Side-chain swaps in a nanobody designed against NudI

Target, the nucleoside triphosphatase NudI from Methanobrevibacter: MNDKWGLTVRGICEIDGEILLLKIRSKSKHDSHKWEIPGGKVKKGEFFDEALRREYLEETGLEIFIENLFDAIQRDYTACKSGEEVKSIQLIMKVNAKSKNVKISAEHEDYKWFSKEEINELYNQDLLSDASKIVFKK

Starting nanobody (VHH): QLQLVESGGGLVQAGGSLRLSCTASGSTLLMGWFRQGPGKEREFVASIIILFGITYYADSVKGRFTISRDNAKNTLYLQMNSLKSEDTAVYYCAALASSGDRGTRFHWGKGTRVTVSS

Here is the predicted structure of the unmutated complex.
Amino acid sequence: MNDKWGLTVRGICEIDGEILLLKIRSKSKHDSHKWEIPGGKVKKGEFFDEALRREYLEETGLEIFIENLFDAIQRDYTACKSGEEVKSIQLIMKVNAKSKNVKISAEHEDYKWFSKEEINELYNQDLLSDASKIVFKK
Amino acid sequence: QLQLVESGGGLVQAGGSLRLSCTASGSTLLMGWFRQGPGKEREFVASIIILFGITYYADSVKGRFTISRDNAKNTLYLQMNSLKSEDTAVYYCAALASSGDRGTRFHWGKGTRVTVSS
Repeated sequence: MNDKWGLTVRGICEIDGEILLLKIRSKSKHDSHKWEIPGGKVKKGEFFDEALRREYLEETGLEIFIENLFDAIQRDYTACKSGEEVKSIQLIMKVNAKSKNVKISAEHEDYKWFSKEEINELYNQDLLSDASKIVFKK
Repeated sequence: QLQLVESGGGLVQAGGSLRLSCTASGSTLLMGWFRQGPGKEREFVASIIILFGITYYADSVKGRFTISRDNAKNTLYLQMNSLKSEDTAVYYCAALASSGDRGTRFHWGKGTRVTVSS
């Protein structure tokens, strides 16, 4: 396979049986106003654990400790700037933090710590981002 | 469907070594090893992200375990040295299959048991 591939890393942070999700602002074509697992693209020259800690700090203000790889998915997308189709591996890590006190960035409009029942409800109502739907599919 | 077949498990004394193998029936983007000890949740051991040539190890196995892959045989290896009783577990191979442009999830093998005796 000669296609170019991107790497995205996301972290499931569970505290007291609740998982942190961030609500995407309206500027995304496919996932506007949907809830997603925090994370982002791995930059050139960056290891994926460095990327995850950076994205979590930027998006949530949390310092995280990466426990393990939880899951991996392939989620292709269309790049907003170029219109180019991008093949992507998304690494889903299990992470923890010492605090539930989140300070969201401008990229997101809200955050919440959801119970697993509430995440199932988001799934059923099509309120999860495409990547998060794959991760939480029953 | 991608199939993963593990082998190489067994009984070994503490301080000993074992080499696990996992053969995949098709192309993979990422392969790894997980384990589940008695009464414990499944935990990550090591992975190789084939597309990017990246290996990653859990802290508990760094320096003792080595992950490697034979691309021609589509086979993942885990060399386990200096084994300890806490390494006793069922070891599972996992892989993200090459699927083109659709979302896919990890495929899991059935596991191979490793028992470390003192």

The site is mostly a beta-sheet surface. Target Trp5, Leu7, Phe48, Leu69, Ile73, Ile89, Leu91 and Met93 offer hydrophobic contacts, while the binder's long CDR3 loop pairs its backbone with target Gln74 and reaches Asp71 and the helix residue Ile134. Each chain is numbered sequentially, without an antibody numbering scheme. All structures and binding outcomes here are predicted by computation, and none is measured.

Mutant 1. The binder receives isoleucine in place of Ser99, arginine in place of Asp101 and tyrosine in place of Gly103. Ser99 and Asp101 graze target Gln74, and Gly103 shares a backbone hydrogen bond with it. Predicted binding is weaker than for the starting design, which remains the baseline. The mutant cannot be placed reliably on the target, and no single swap can be blamed.

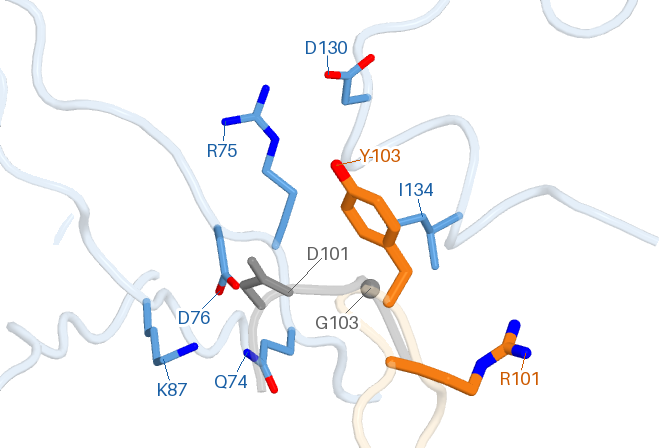
Tyrosine for Gly103 and arginine for Asp101 near target Gln74, Arg75 and Asp76, with old side chains gray, new ones orange and target residues blue. Here and below, any dashes link polar atoms that lie close in one sampled model; only those that persist from model to model count as bonds in the text.

Mutant 2. Tryptophan goes in place of Leu51, leucine in place of Phe52 and tyrosine in place of Ile54. On the target, Leu51 touches Trp5 and Ile89, Phe52 touches Trp5 and Leu7, and Ile54 touches Phe48. The mutant comes out behind in the prediction. Its position is uncertain, but reshaping these neighbours together may spoil their hydrophobic fit.

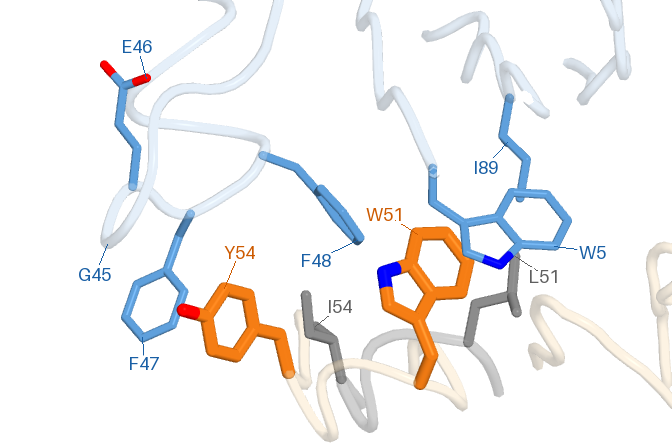
Tyrosine for Ile54 and tryptophan for Leu51, with target Trp5, Phe48 and Ile89.

Mutant 3. The swap is isoleucine in place of Thr104, whose backbone pairs with that of target Gln74. Predicted binding weakens, and no dependable binding mode emerges. Both residues branch close to the backbone, so the added bulk or the lost hydroxyl is the likelier cause.

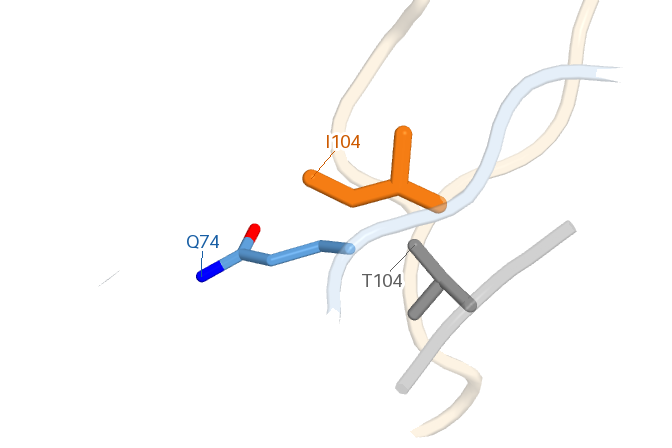
Isoleucine for Thr104 beside target Gln74.

Mutant 4. This mutant has phenylalanine in place of Ser98, serine in place of Gly100 and serine in place of Thr104. Ser98 has no lasting target contact, Gly100 brushes target Gln74 and Asp76, and Thr104 bonds to the Gln74 backbone. It comes out ahead in the prediction and becomes the baseline. Phe98 lies against target Trp5, Gln74 and Lys87, Ser104 keeps the backbone bond, and Ser100 has no steady partner. Target Gln74 loses its bond to binder Gly103 but gains one to Ser99 and a contact with Leu29, while binder Arg102 nears the like-charged target Arg75. New aromatic packing plausibly helps, although the swaps are not separated here.

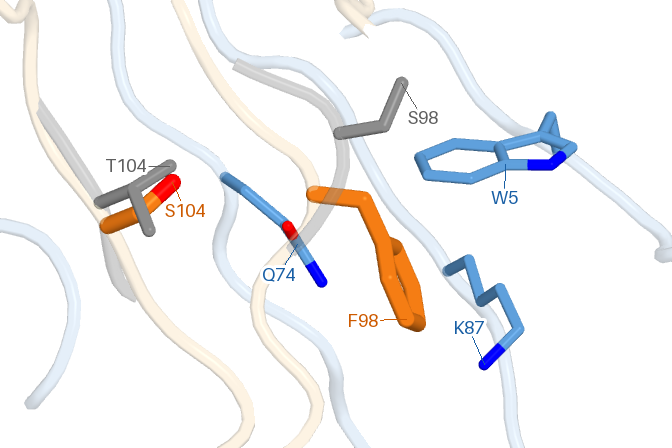
Serine for Thr104 and phenylalanine for Ser98, with target Trp5, Gln74 and Lys87.

Mutant 5. Tyrosine stands in place of Phe106, which rests on target Asp71 and Ala72. Predicted binding is far weaker, with no trustworthy placement of the binder. Only a hydroxyl is added, which suggests that the ring tip lacks either room or a hydrogen-bond partner.

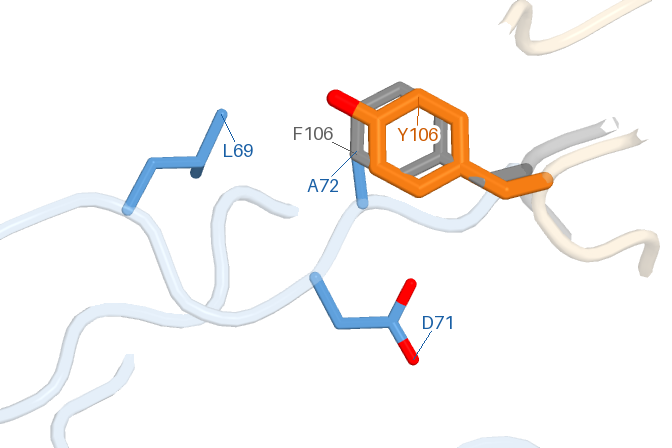
Tyrosine for Phe106 near target Leu69, Asp71 and Ala72.

Mutant 6. The binder takes isoleucine in place of Arg105, which lies along target Asp71, forms a salt bridge with it and hydrogen-bonds to the backbone of target Val135. This mutant falls far behind in the prediction. Its contacts are unresolved, but a short hydrocarbon can supply neither polar interaction, which probably contributes.

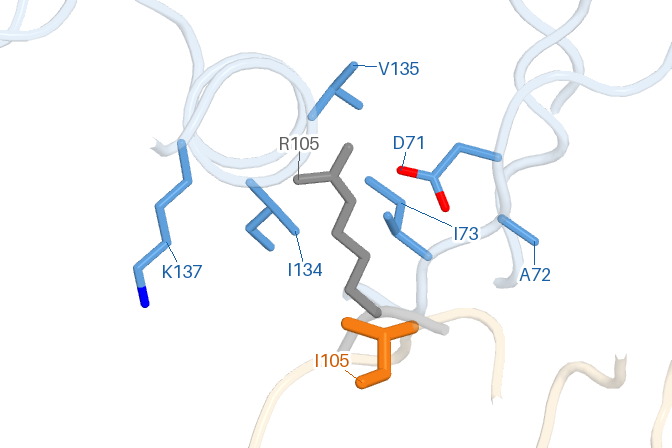
Isoleucine for Arg105, with target Asp71, Ile134 and Val135.

Mutant 7. The swaps are phenylalanine in place of Leu96, glutamine in place of Arg102 and tyrosine in place of Arg105. Leu96 sits against target Ala72, Ile73, Gln74 and Ile89. Arg102 bonds to the backbone of target Asp76 and forms a salt bridge with Glu85, and Arg105 engages target Asp71 and Val135. Predicted binding is much weaker, and the complex is poorly defined. Crowding at position 96 and the loss of salt bridges are both possible causes.

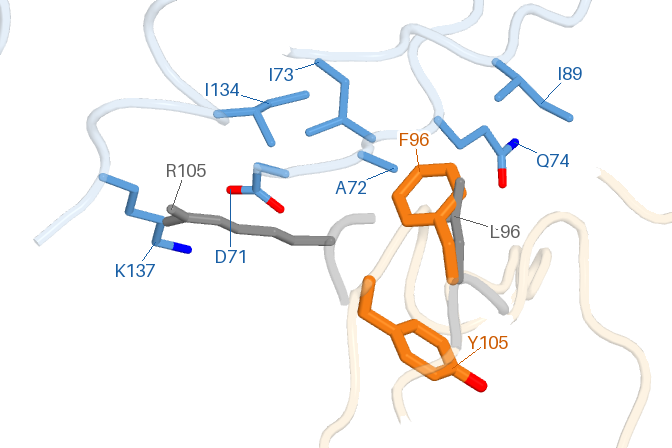
Tyrosine for Arg105 and phenylalanine for Leu96, laid onto the earlier design's pose, with target Asp71, Ile73 and Ile89.

Mutant 8. Asparagine goes in place of Ser104, the backbone partner of target Gln74. The mutant comes out behind the baseline in the prediction and finds no settled orientation. Asparagine is polar like serine, so its size or backbone preference may be what disturbs the pairing.

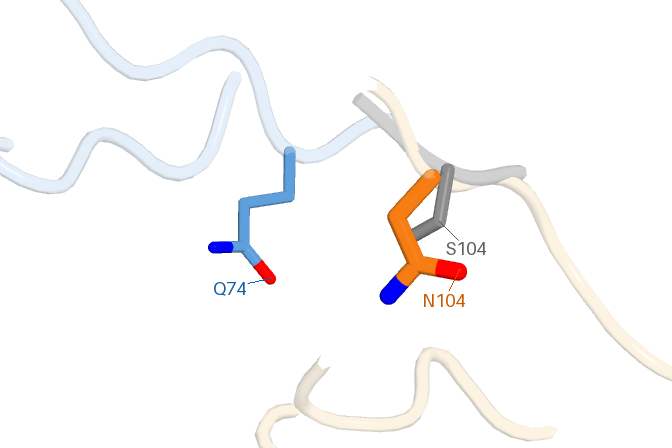
Asparagine for Ser104 beside target Gln74.

Mutant 9. The only swap is tyrosine in place of Gly103, which in this baseline just skims target Gln74 and Ile134. Predicted binding is stronger, and the swap is carried forward. Tyr103 lies against target Arg75 and Ile134, probably covering surface that glycine leaves bare. Binder Leu30 and Tyr56 gain contacts with target Leu69 and Asn68, respectively, while binder Ile49, Phe52 and Leu96 lose theirs with target Leu7, Trp5 and Gln74. Mutant 1 also contains this tyrosine, so its result likely reflects the accompanying swaps or the earlier loop sequence.

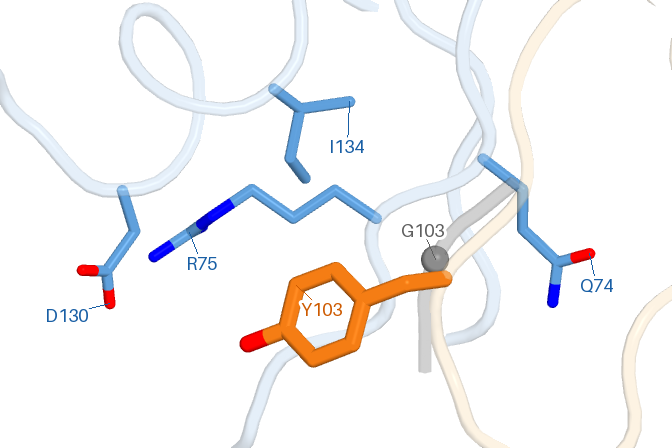
Tyrosine for Gly103, with target Gln74, Arg75 and Ile134.

Mutant 10. Arginine appears in place of Phe98, tryptophan in place of Arg105 and serine in place of Phe106. On the target, Phe98 touches Trp5 and Lys87, Arg105 now touches Ile134 and bonds to its backbone, and Phe106 covers Asp71 and Ala72. The prediction puts this mutant far behind, without a credible arrangement of the chains. Stripping the rings from positions 98 and 106 may remove too much packing, though the tryptophan could also be responsible.

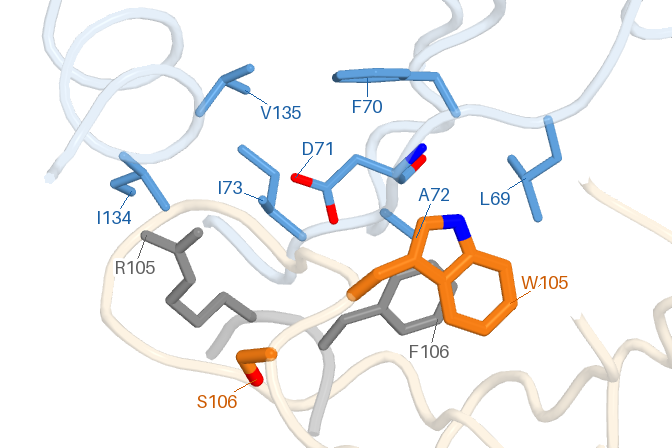
Tryptophan for Arg105 and serine for Phe106, laid onto the earlier design's pose, with target Asp71, Ala72 and Ile134.

Mutant 11. The loop carries tyrosine in place of Phe98, valine in place of Ser99 and glycine in place of Arg102. Their target partners are Trp5 and Lys87 for Phe98, Gln74 for Ser99, and Asp76 and Glu85 for Arg102. Binding is predicted to be weaker. Tyr98 and Val99 preserve the old contacts, and binder Arg105 regains its salt bridge to target Asp71. Gly102 still pairs with the target Asp76 backbone but lacks the arginine's packing, additional hydrogen bond and Glu85 salt bridge, a plausible but unisolated cause.

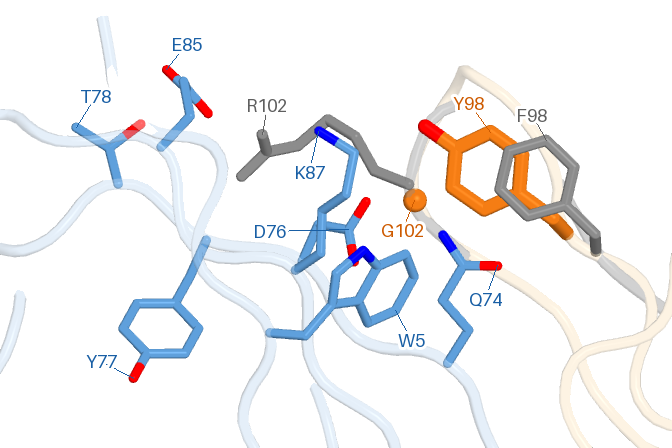
Glycine for Arg102 and tyrosine for Phe98, with target Trp5, Asp76, Glu85 and Lys87.

Mutant 12. Tyrosine is put in place of Phe52, which contacts target Leu7. The mutant comes out behind in the prediction. Tyr52 touches the same leucine, so the contacts do not explain the result, though a hydroxyl may be costly in nonpolar surroundings.

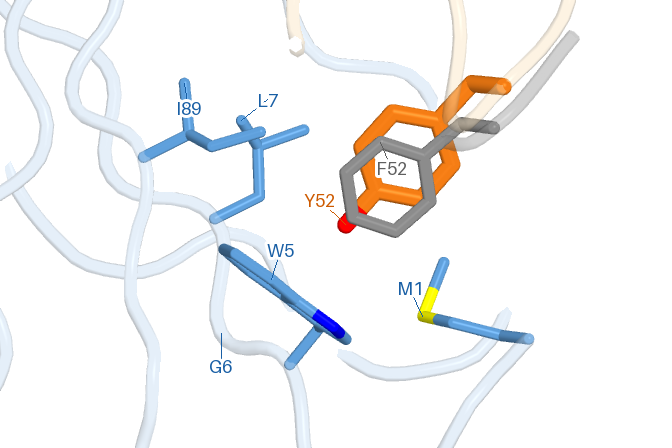
Tyrosine for Phe52 near target Trp5 and Leu7.

Mutant 13. This mutant has valine in place of Leu29, phenylalanine in place of Leu51 and leucine in place of Phe106. Both original leucines touch target Trp5 and Ile89, Leu29 also reaches Gln74, and Phe106 meets target Asp71 and Ala72. Predicted binding is about unchanged, and the baseline stays. Val29 gives up target Gln74 and Phe51 gives up target Ile89, while Leu106 keeps the ring's partners. These positions seem to tolerate some reshaping when they stay hydrophobic, although opposing effects could cancel.

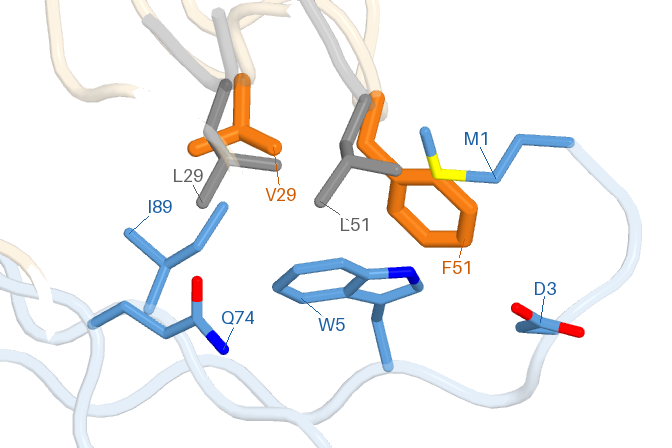
Valine for Leu29 and phenylalanine for Leu51, with target Trp5, Gln74 and Ile89.

Mutant 14. Glycine goes in place of Leu29, histidine in place of Phe98 and glycine in place of Ser99. Between them, Leu29 and Phe98 cover target Trp5, Gln74, Lys87 and Ile89, and Ser99 hydrogen-bonds to Gln74. Predicted binding is far weaker, leaving the binder's position in doubt. Thinner packing around target Trp5 and floppier loops are reasonable explanations.

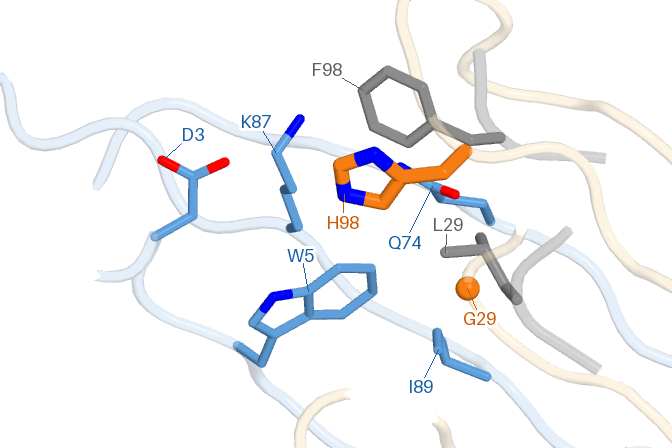
Histidine for Phe98 and glycine for Leu29, with target Trp5, Lys87 and Ile89.

Mutant 15. Threonine in place of Ser104 restores the starting residue opposite the backbone of target Gln74. The mutant comes out far behind in the prediction and yields no reliable contacts. Threonine makes the backbone bond in the starting design, so the altered loop may have less room for its methyl group. This suggests that Ser104 contributes to the gain in mutant 4.

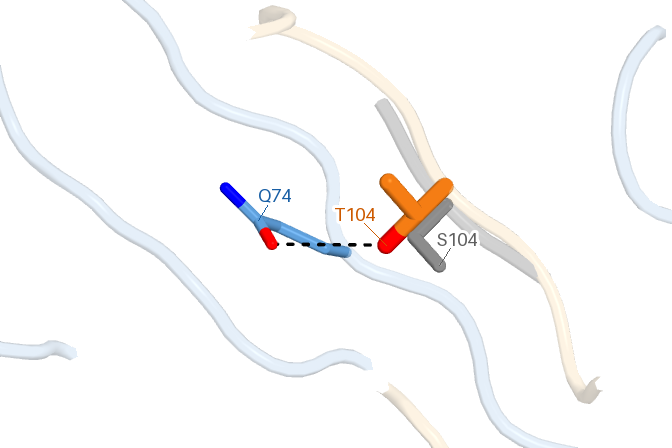
Threonine for Ser104 beside target Gln74.

Mutant 16. The binder has phenylalanine in place of Leu29, alanine in place of Ser104 and lysine in place of Arg105. On the target, Leu29 touches Trp5, Gln74 and Ile89, while Ser104 and Arg105 bond to the backbones of Gln74 and Ile134. Predicted binding drops sharply, and no clear docking results. A bulkier ring, a missing hydroxyl or lysine's more limited hydrogen bonding could each be the cause.

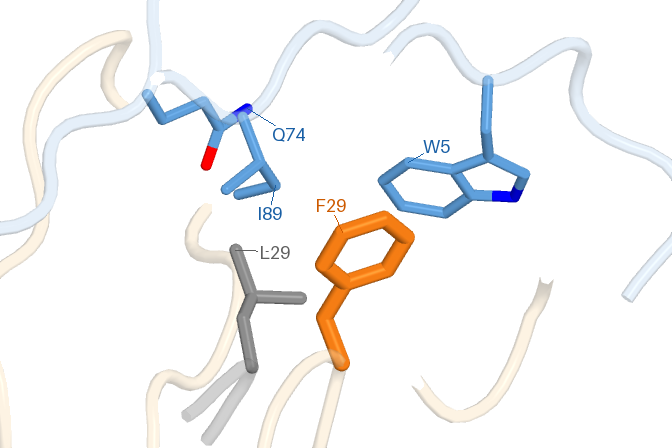
Phenylalanine for Leu29 near target Trp5, Gln74 and Ile89.

Mutant 17. Proline goes in place of Leu51, which lies against target Trp5 and Ile89. The mutant comes out ahead in the prediction and becomes the baseline. Pro51 keeps those partners, binder Ile49 gains target Phe48, and binder Phe52 regains target Trp5. Proline restricts the backbone and may hold this loop in a shape that seats its neighbours better.

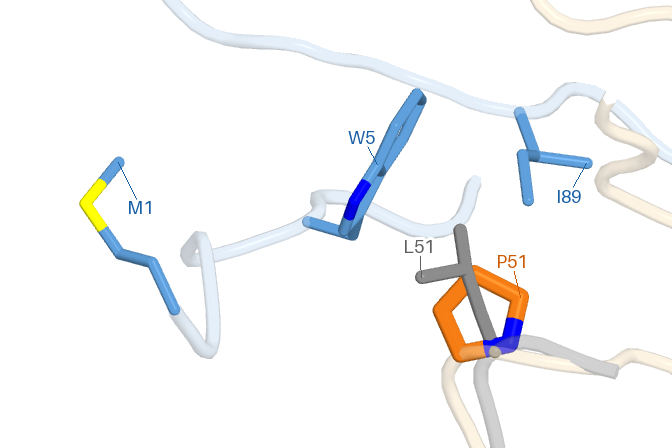
Proline for Leu51, with target Met1, Trp5 and Ile89.

The best design is mutant 17, which carries Pro51, Phe98, Ser100, Tyr103 and Ser104 and comes out far ahead of the start in the prediction, with a confidently modelled interface. Its sequence is: QLQLVESGGGLVQAGGSLRLSCTASGSTLLMGWFRQGPGKEREFVASIIIPFGITYYADSVKGRFTISRDNAKNTLYLQMNSLKSEDTAVYYCAALAFSSDRYSRFHWGKGTRVTVSS

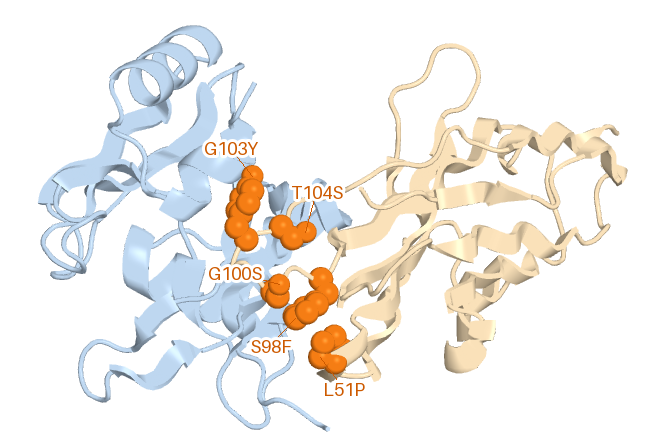
The final complex, with the target pale blue, the binder pale orange and side chains that differ from the start as orange spheres.

The predictions favor a binder that covers the target's hydrophobic face with nonpolar side chains. Binder Leu29, Pro51, Phe52 and Phe98 gather around target Trp5, and binder Ile49, Ile54 and Tyr56 around target Phe48. Binder Leu30 and Phe44 meet target Leu69, while Leu96 spans target Ala72 to Gln74 and Ile89. Proline is preferred to leucine at 51, and position 106 suits phenylalanine or possibly leucine.

They also favor a CDR3 loop that hydrogen-bonds to target Gln74 and Asp76 through binder positions 99, 102 and 104. That loop does best with a small serine at 104, tyrosine at 103 against target Ile134, and arginine at 102 reaching target Glu85, though 102 is never changed alone. Arginine is also favored at 105, where every mutant lacking it falls far behind. The reason is uncertain, since its partners shift and it ends near the like-charged target Lys137.

The predictions disfavor a ring hydroxyl at binder position 52 or 106, side chains larger than serine at 104, and combined swaps that strip packing from target Trp5.